Mutating a nanobody against a response regulatory domain

The target was a response regulatory domain-containing protein from Candidatus Firestonebacteria, and the sequence used may be one domain of it. The binding site spanned helices and loops in its C-terminal half.

Target sequence: MKTILVVDDEENIRQLYSEAFKEEGYNVLLAATGTEGLEMASKNTVDLIILDIRLPDIDGLSVLEKLSRDNKKEVPPVILNSAYSGYENNSNVWLAEKYLIKSGDLEELKNTVKKIVERK

Starting nanobody (VHH) sequence: QVQLQESGGGLVMTGGSLRLSCAVSGRTSSLDKMAWFRQAPGKEREFVSGMNWDSGLTYSADSVKDRFTISRDKTKNTVYLQMNSLKPEDTAVYYCAARDKDYYGPSLSESGYNYWGQGTQVTVSS

A model of the two together, with the target as the first chain:
Amino acid sequence: MKTILVVDDEENIRQLYSEAFKEEGYNVLLAATGTEGLEMASKNTVDLIILDIRLPDIDGLSVLEKLSRDNKKEVPPVILNSAYSGYENNSNVWLAEKYLIKSGDLEELKNTVKKIVERK
Amino acid sequence: QVQLQESGGGLVMTGGSLRLSCAVSGRTSSLDKMAWFRQAPGKEREFVSGMNWDSGLTYSADSVKDRFTISRDKTKNTVYLQMNSLKPEDTAVYYCAARDKDYYGPSLSESGYNYWGQGTQVTVSS
């Protein structure tokens, strides 16, 4: 069973994603802050991270950079998930597998997660 | 489906410059990311600089971001690494790497790339 970590400060988004990905057969971990996200990624086996950019303590691009600096083991793939466009040209975006705009329709997100966790 | 061939390595004095080239042959329409890695004797391969093939967005390791610039020429299917202000600690074999759009993995790790060149030696002398 693959484990997805959702890092998003909006409770409605965390609940929506948790229900959707549990229905798809994933184990789901939830974090409300960047610091909590980093801690959970450190303490758990995580197969993919869905990471919001706008977080209350540290921004998601900084979380992504910190995750990528860990030379001791491979960093799980990260999907950046933002309510806003315009971050696509920030160099730290290069560290993520995908940059996706938040949508009420989860099909693109679900398909992207599936492609990443089922890669050969 | 894609083959990579590095060139441009050699011996250079501290403070000098080199431009590495990576010729890309095969089906370039499938490419997602390209990167340069390097490996000094007795060390692991380490990420140097990378770019998204289509958008041109770049990312470089902190140790080189002020001195090295990655670029590409899509008409020649070639990726470059311009290395300026070279130091003895830059001495290594430099490798060109690439991955397909449907190949996923960590962007800063060699496991994130499924195509590799043979490497080119860069030696920086005092």

Numbering runs sequentially along each chain, not by an antibody scheme. Every structure and outcome here was computed, and none was measured in a laboratory.

At the start, the nanobody's K33, F47, L57, Y59 and S107 surrounded the target's W94, while its CDR3 loop also reached the target's L95, E97 and C-terminal residues. Each variant was made from the best design so far, the incumbent, and compared with it.

The binder with K33I, in CDR1, was predicted to underperform the incumbent by a wide margin. The lysine had lain against the target's W94 and hydrogen-bonded to the backbone of W94 and A96. Isoleucine's side chain cannot donate such bonds, a plausible cause, although the variant could not be placed reliably on the target.

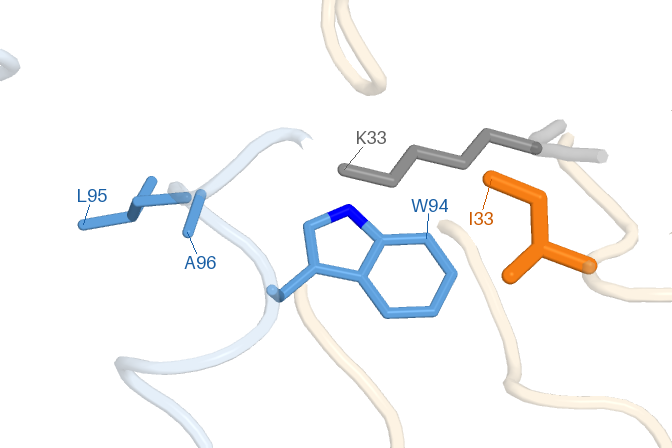
K33I beside target W94, L95 and A96, with the old side chain gray, the new one orange and target residues blue. The close-ups each come from a single predicted structure, whose polar contacts are dashed; the text counts only contacts that most of the models share.

According to the prediction, the G50T variant bound far worse than the incumbent. This CDR2 glycine had only grazed the target's W94, and with threonine no dependable binding arrangement emerged. A branched side chain may have taken up room that the tryptophan needed.

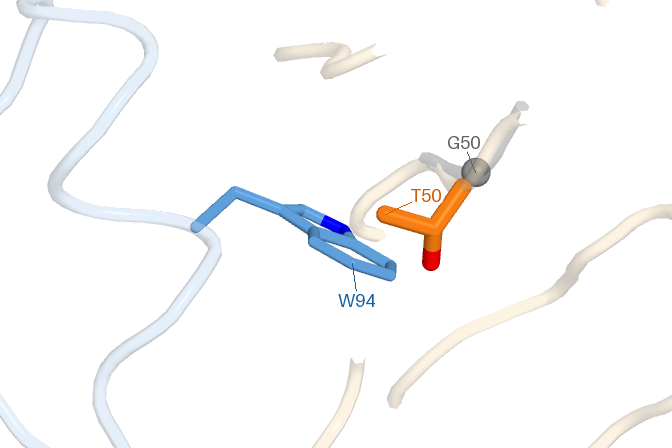
G50T near target W94, with the variant laid onto the earlier design's pose.

P106G, in CDR3, was expected to come out about level with the incumbent. Proline had brushed the target's E74, V75 and E97, and glycine brushed only V75. The ring apparently contributed little in this setting, and the mutation was not kept.

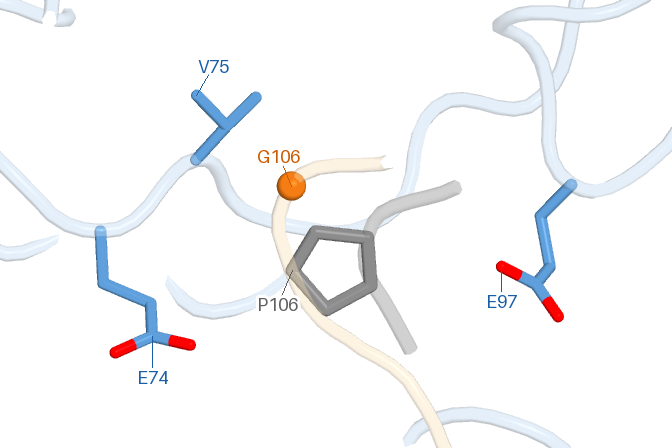
P106G with target E74, V75 and E97.

Predicted affinity for the S107P variant went up. The CDR3 serine had touched the target's W94 and hydrogen-bonded to its backbone. Proline gave up that bond but rested against both W94 and L95. Its nonpolar ring probably suited these hydrophobic residues and may also have stiffened the loop. This variant became the incumbent.

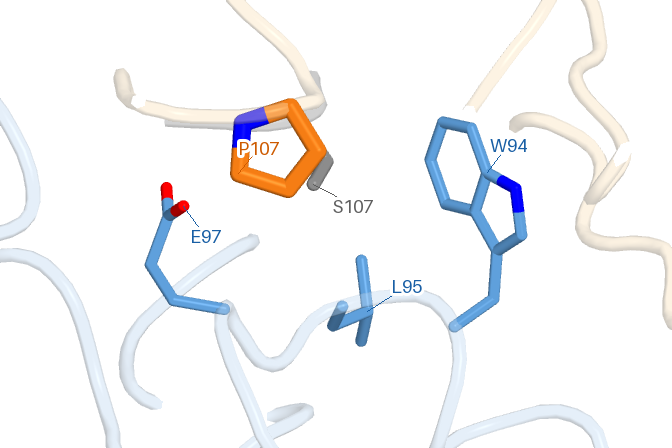
S107P with target W94, L95 and E97.

The binder with P106V fell short of the incumbent in the prediction. P106 had by now settled against the target's E74, whereas valine leaned on V75, and the binder's L57 lost touch with target S91. Since glycine had been tolerated, albeit before S107P, the trouble may have been valine's branched shape more than the loss of proline.

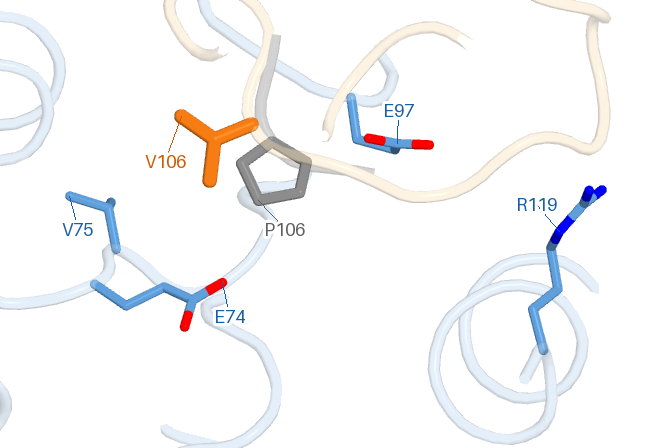
P106V with target E74, V75, E97 and R119.

As modelled, the N114Q variant bound better than the incumbent. Neither amide at this CDR3 position made lasting contact with the target. Elsewhere, the backbone of the binder's M51 gained a hydrogen bond to target W94, while its N52 lost one and its L57 parted from target S91. The benefit was presumably indirect, and the contacts did not settle its cause. N114Q was carried forward alongside S107P.

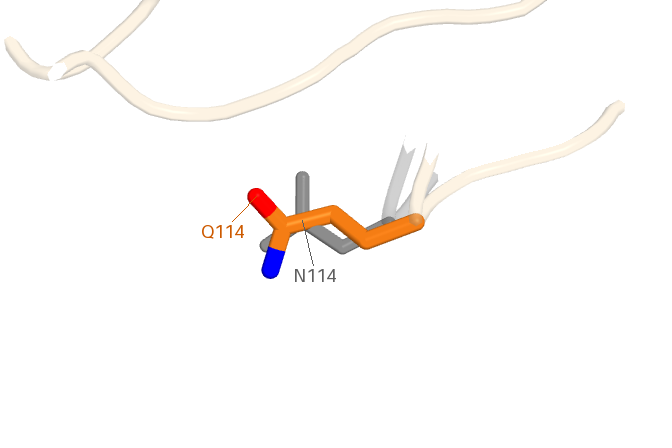
N114Q, with no target residue close enough to be drawn.

The reversion P107S was expected to finish behind the incumbent. Serine still touched the target's W94 but not L95, and the binder's L108 came away from target S68. New contacts, from binder L57 to target N90 and S91 and from binder Y104 to target K98, evidently did not compensate.

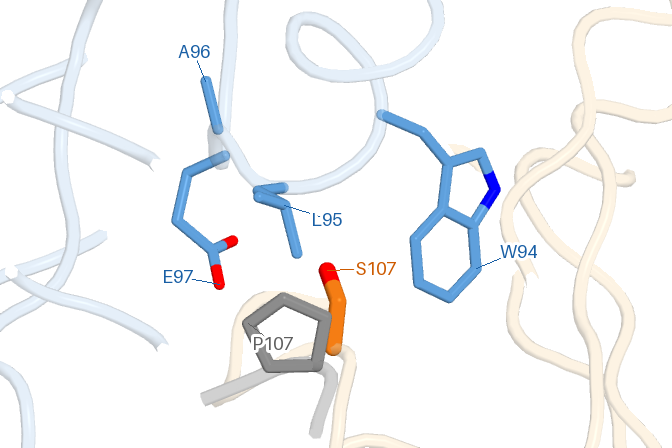
P107S with target W94, L95, A96 and E97.

Computed affinity dropped sharply for L57D, in CDR2. Leucine had nestled against the target's N89, V93 and W94, while aspartate merely skimmed E88, N89 and W94. A short, charged side chain was probably a poor cover for this largely nonpolar patch, especially near the acidic E88. The hydrogen bonds from binder K33 to target A96 and from binder M51 to target W94 also disappeared, while binder N52 regained its bond to W94.

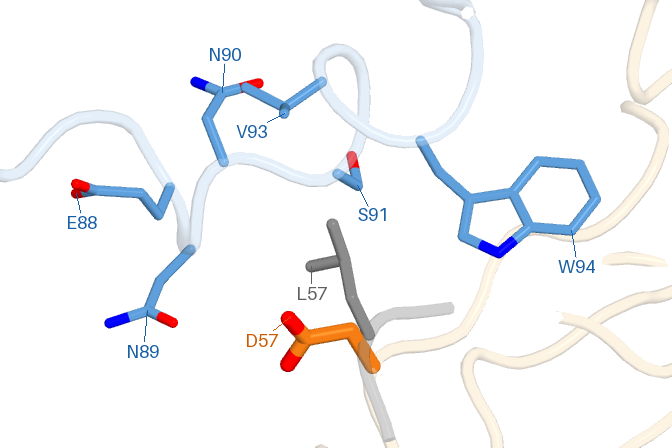
L57D with target E88, N89, N90, S91, V93 and W94.

The binder with R99F, in CDR3, was predicted to underperform the incumbent. Arginine had formed a salt bridge with the target's E97, and phenylalanine found no stable partner. The binder's Y104 and G105 lost their hold on E97 too, suggesting that the charge pair had helped to position the loop.

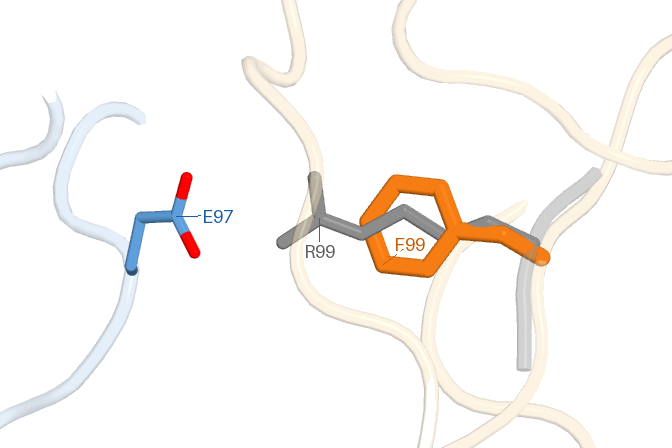
R99F with target E97.

According to the prediction, the Y103G variant bound much more weakly than the incumbent. This CDR3 tyrosine had made only glancing contact with the target's E97, as glycine did with R119, which hardly explained so large an effect. The tyrosine may have supported the loop's shape, which flexible glycine could not. The hydrogen bonds of binder K33, M51 and N52 shifted just as they had with L57D.

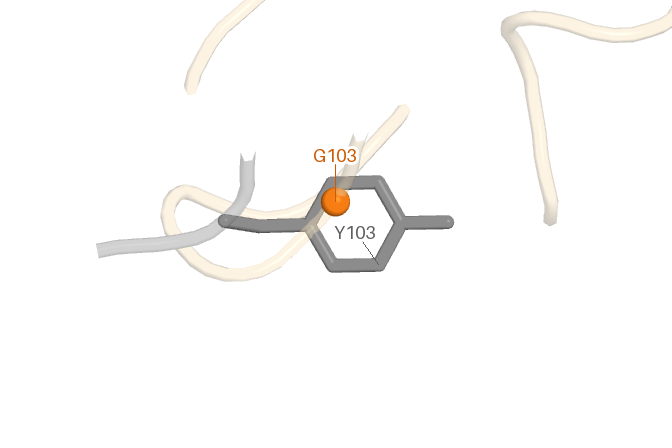
Y103G, with no target residue close enough to be drawn.

Y104Q, at the next CDR3 position, was expected to trail the incumbent by a long way. Like tyrosine, glutamine lay against the target's E97, I116 and R119, and it added a hydrogen bond to the backbone of K115. The same shift at binder K33, M51 and N52 recurred. A broad aromatic ring probably filled this spot better than a slender amide, a difference that the identity of the partners alone would not reveal.

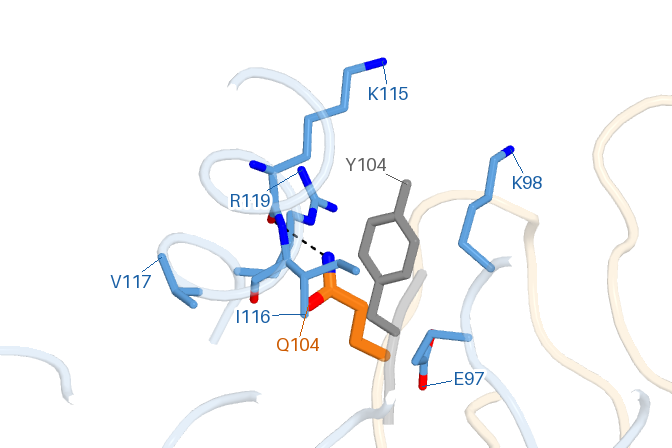
Y104Q with target E97, K98, K115, I116, V117 and R119.

Predicted affinity rose with D32S, in CDR1. Neither aspartate nor serine held on to the target, but the binder's N52 now both hydrogen-bonded to target W94 and lay against it, and M51 kept its bond. Removing a negative charge beside the binder's K33 may have let the nearby loops settle differently. K33 again lost its bond to target A96, so that bond appeared dispensable. D32S joined the incumbent.

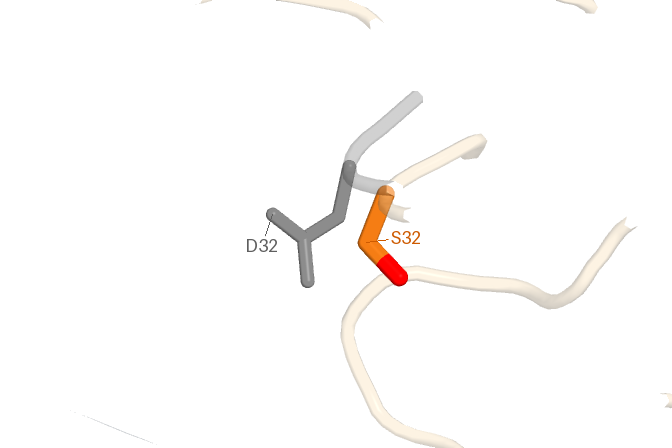
D32S, with no target residue close enough to be drawn.

The binder with P107G did less well than the incumbent in the model. Proline had covered the target's W94 and L95, but glycine scarcely reached W94, and the binder's Y59 lost a hydrogen bond to target E65. Both lost nonpolar surface and a looser loop could account for this.

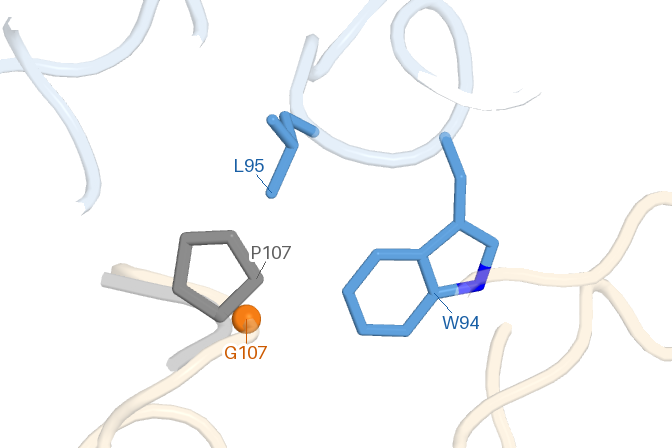
P107G with target W94 and L95.

P107S, now tried with D32S present, was predicted to bind worse than the incumbent. Once more serine retained target W94 and missed L95, and the binder's N52 no longer rested against W94. Every comparison at position 107 thus favored proline, the only residue tried there that reached both target side chains.

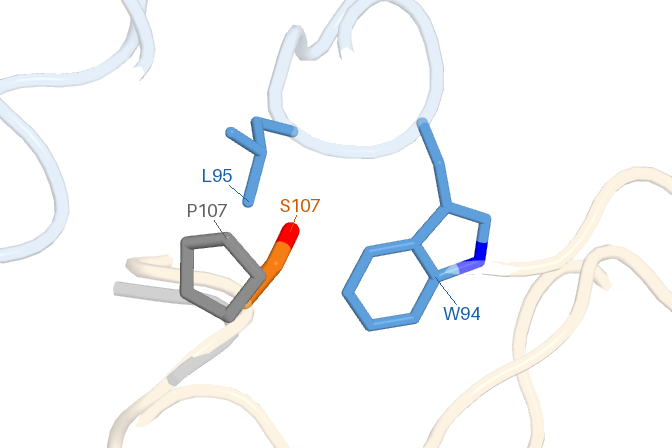
P107S in the D32S background, with target W94 and L95.

L108R, in CDR3, was expected to come out behind the incumbent. Leucine had fitted against the target's S68, R69 and L95, and arginine kept only L95. A positive charge near R69 was probably unwelcome, and the long side chain may have fitted less snugly.

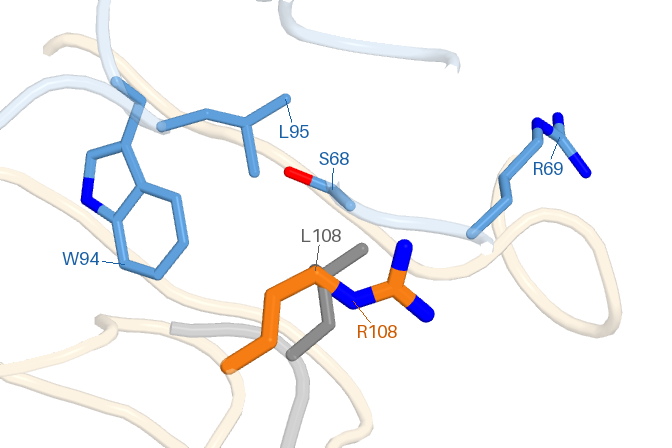
L108R with target S68, R69, W94 and L95.

The best design overall therefore carried D32S, S107P and N114Q. It was predicted to bind far better than the starting nanobody, with a confidently modelled interface, although only one of its mutated residues, P107, made steady contact with the target.

Final nanobody sequence: QVQLQESGGGLVMTGGSLRLSCAVSGRTSSLSKMAWFRQAPGKEREFVSGMNWDSGLTYSADSVKDRFTISRDKTKNTVYLQMNSLKPEDTAVYYCAARDKDYYGPPLSESGYQYWGQGTQVTVSS

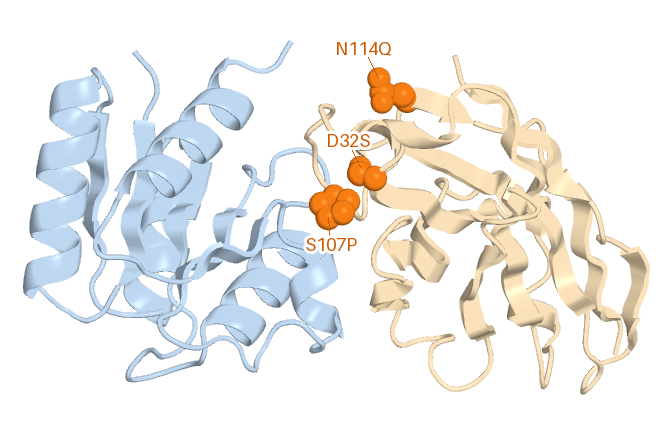
The whole final complex, with the target pale blue, the binder pale orange and side chains that differ from the start as orange spheres.

The predictions favored a binder that enclosed the target's W94 and covered L95. On the binder, this meant lysine at 33 to bond with the target backbone, glycine at 50 apparently to leave room, and nonpolar side chains at 57, 107 and 108, with proline preferred at 107. Binder F47, M51, N52 and Y59 completed the surround of W94 but were never varied. The target's E97 called for a positive partner, arginine at binder position 99, and the patch around target I116 and R119 for an aromatic ring at 104.

Away from the main contacts, the predictions preferred serine at binder position 32, tyrosine at 103 and glutamine at 114, probably for their effects on the loops. They disfavored branched residues at 33, 50 and 106, charges in place of the leucines at 57 and 108, glycine at 103 or 107, and trading ring packing at 104 or 107 for a polar side chain, even one that offered a hydrogen bond.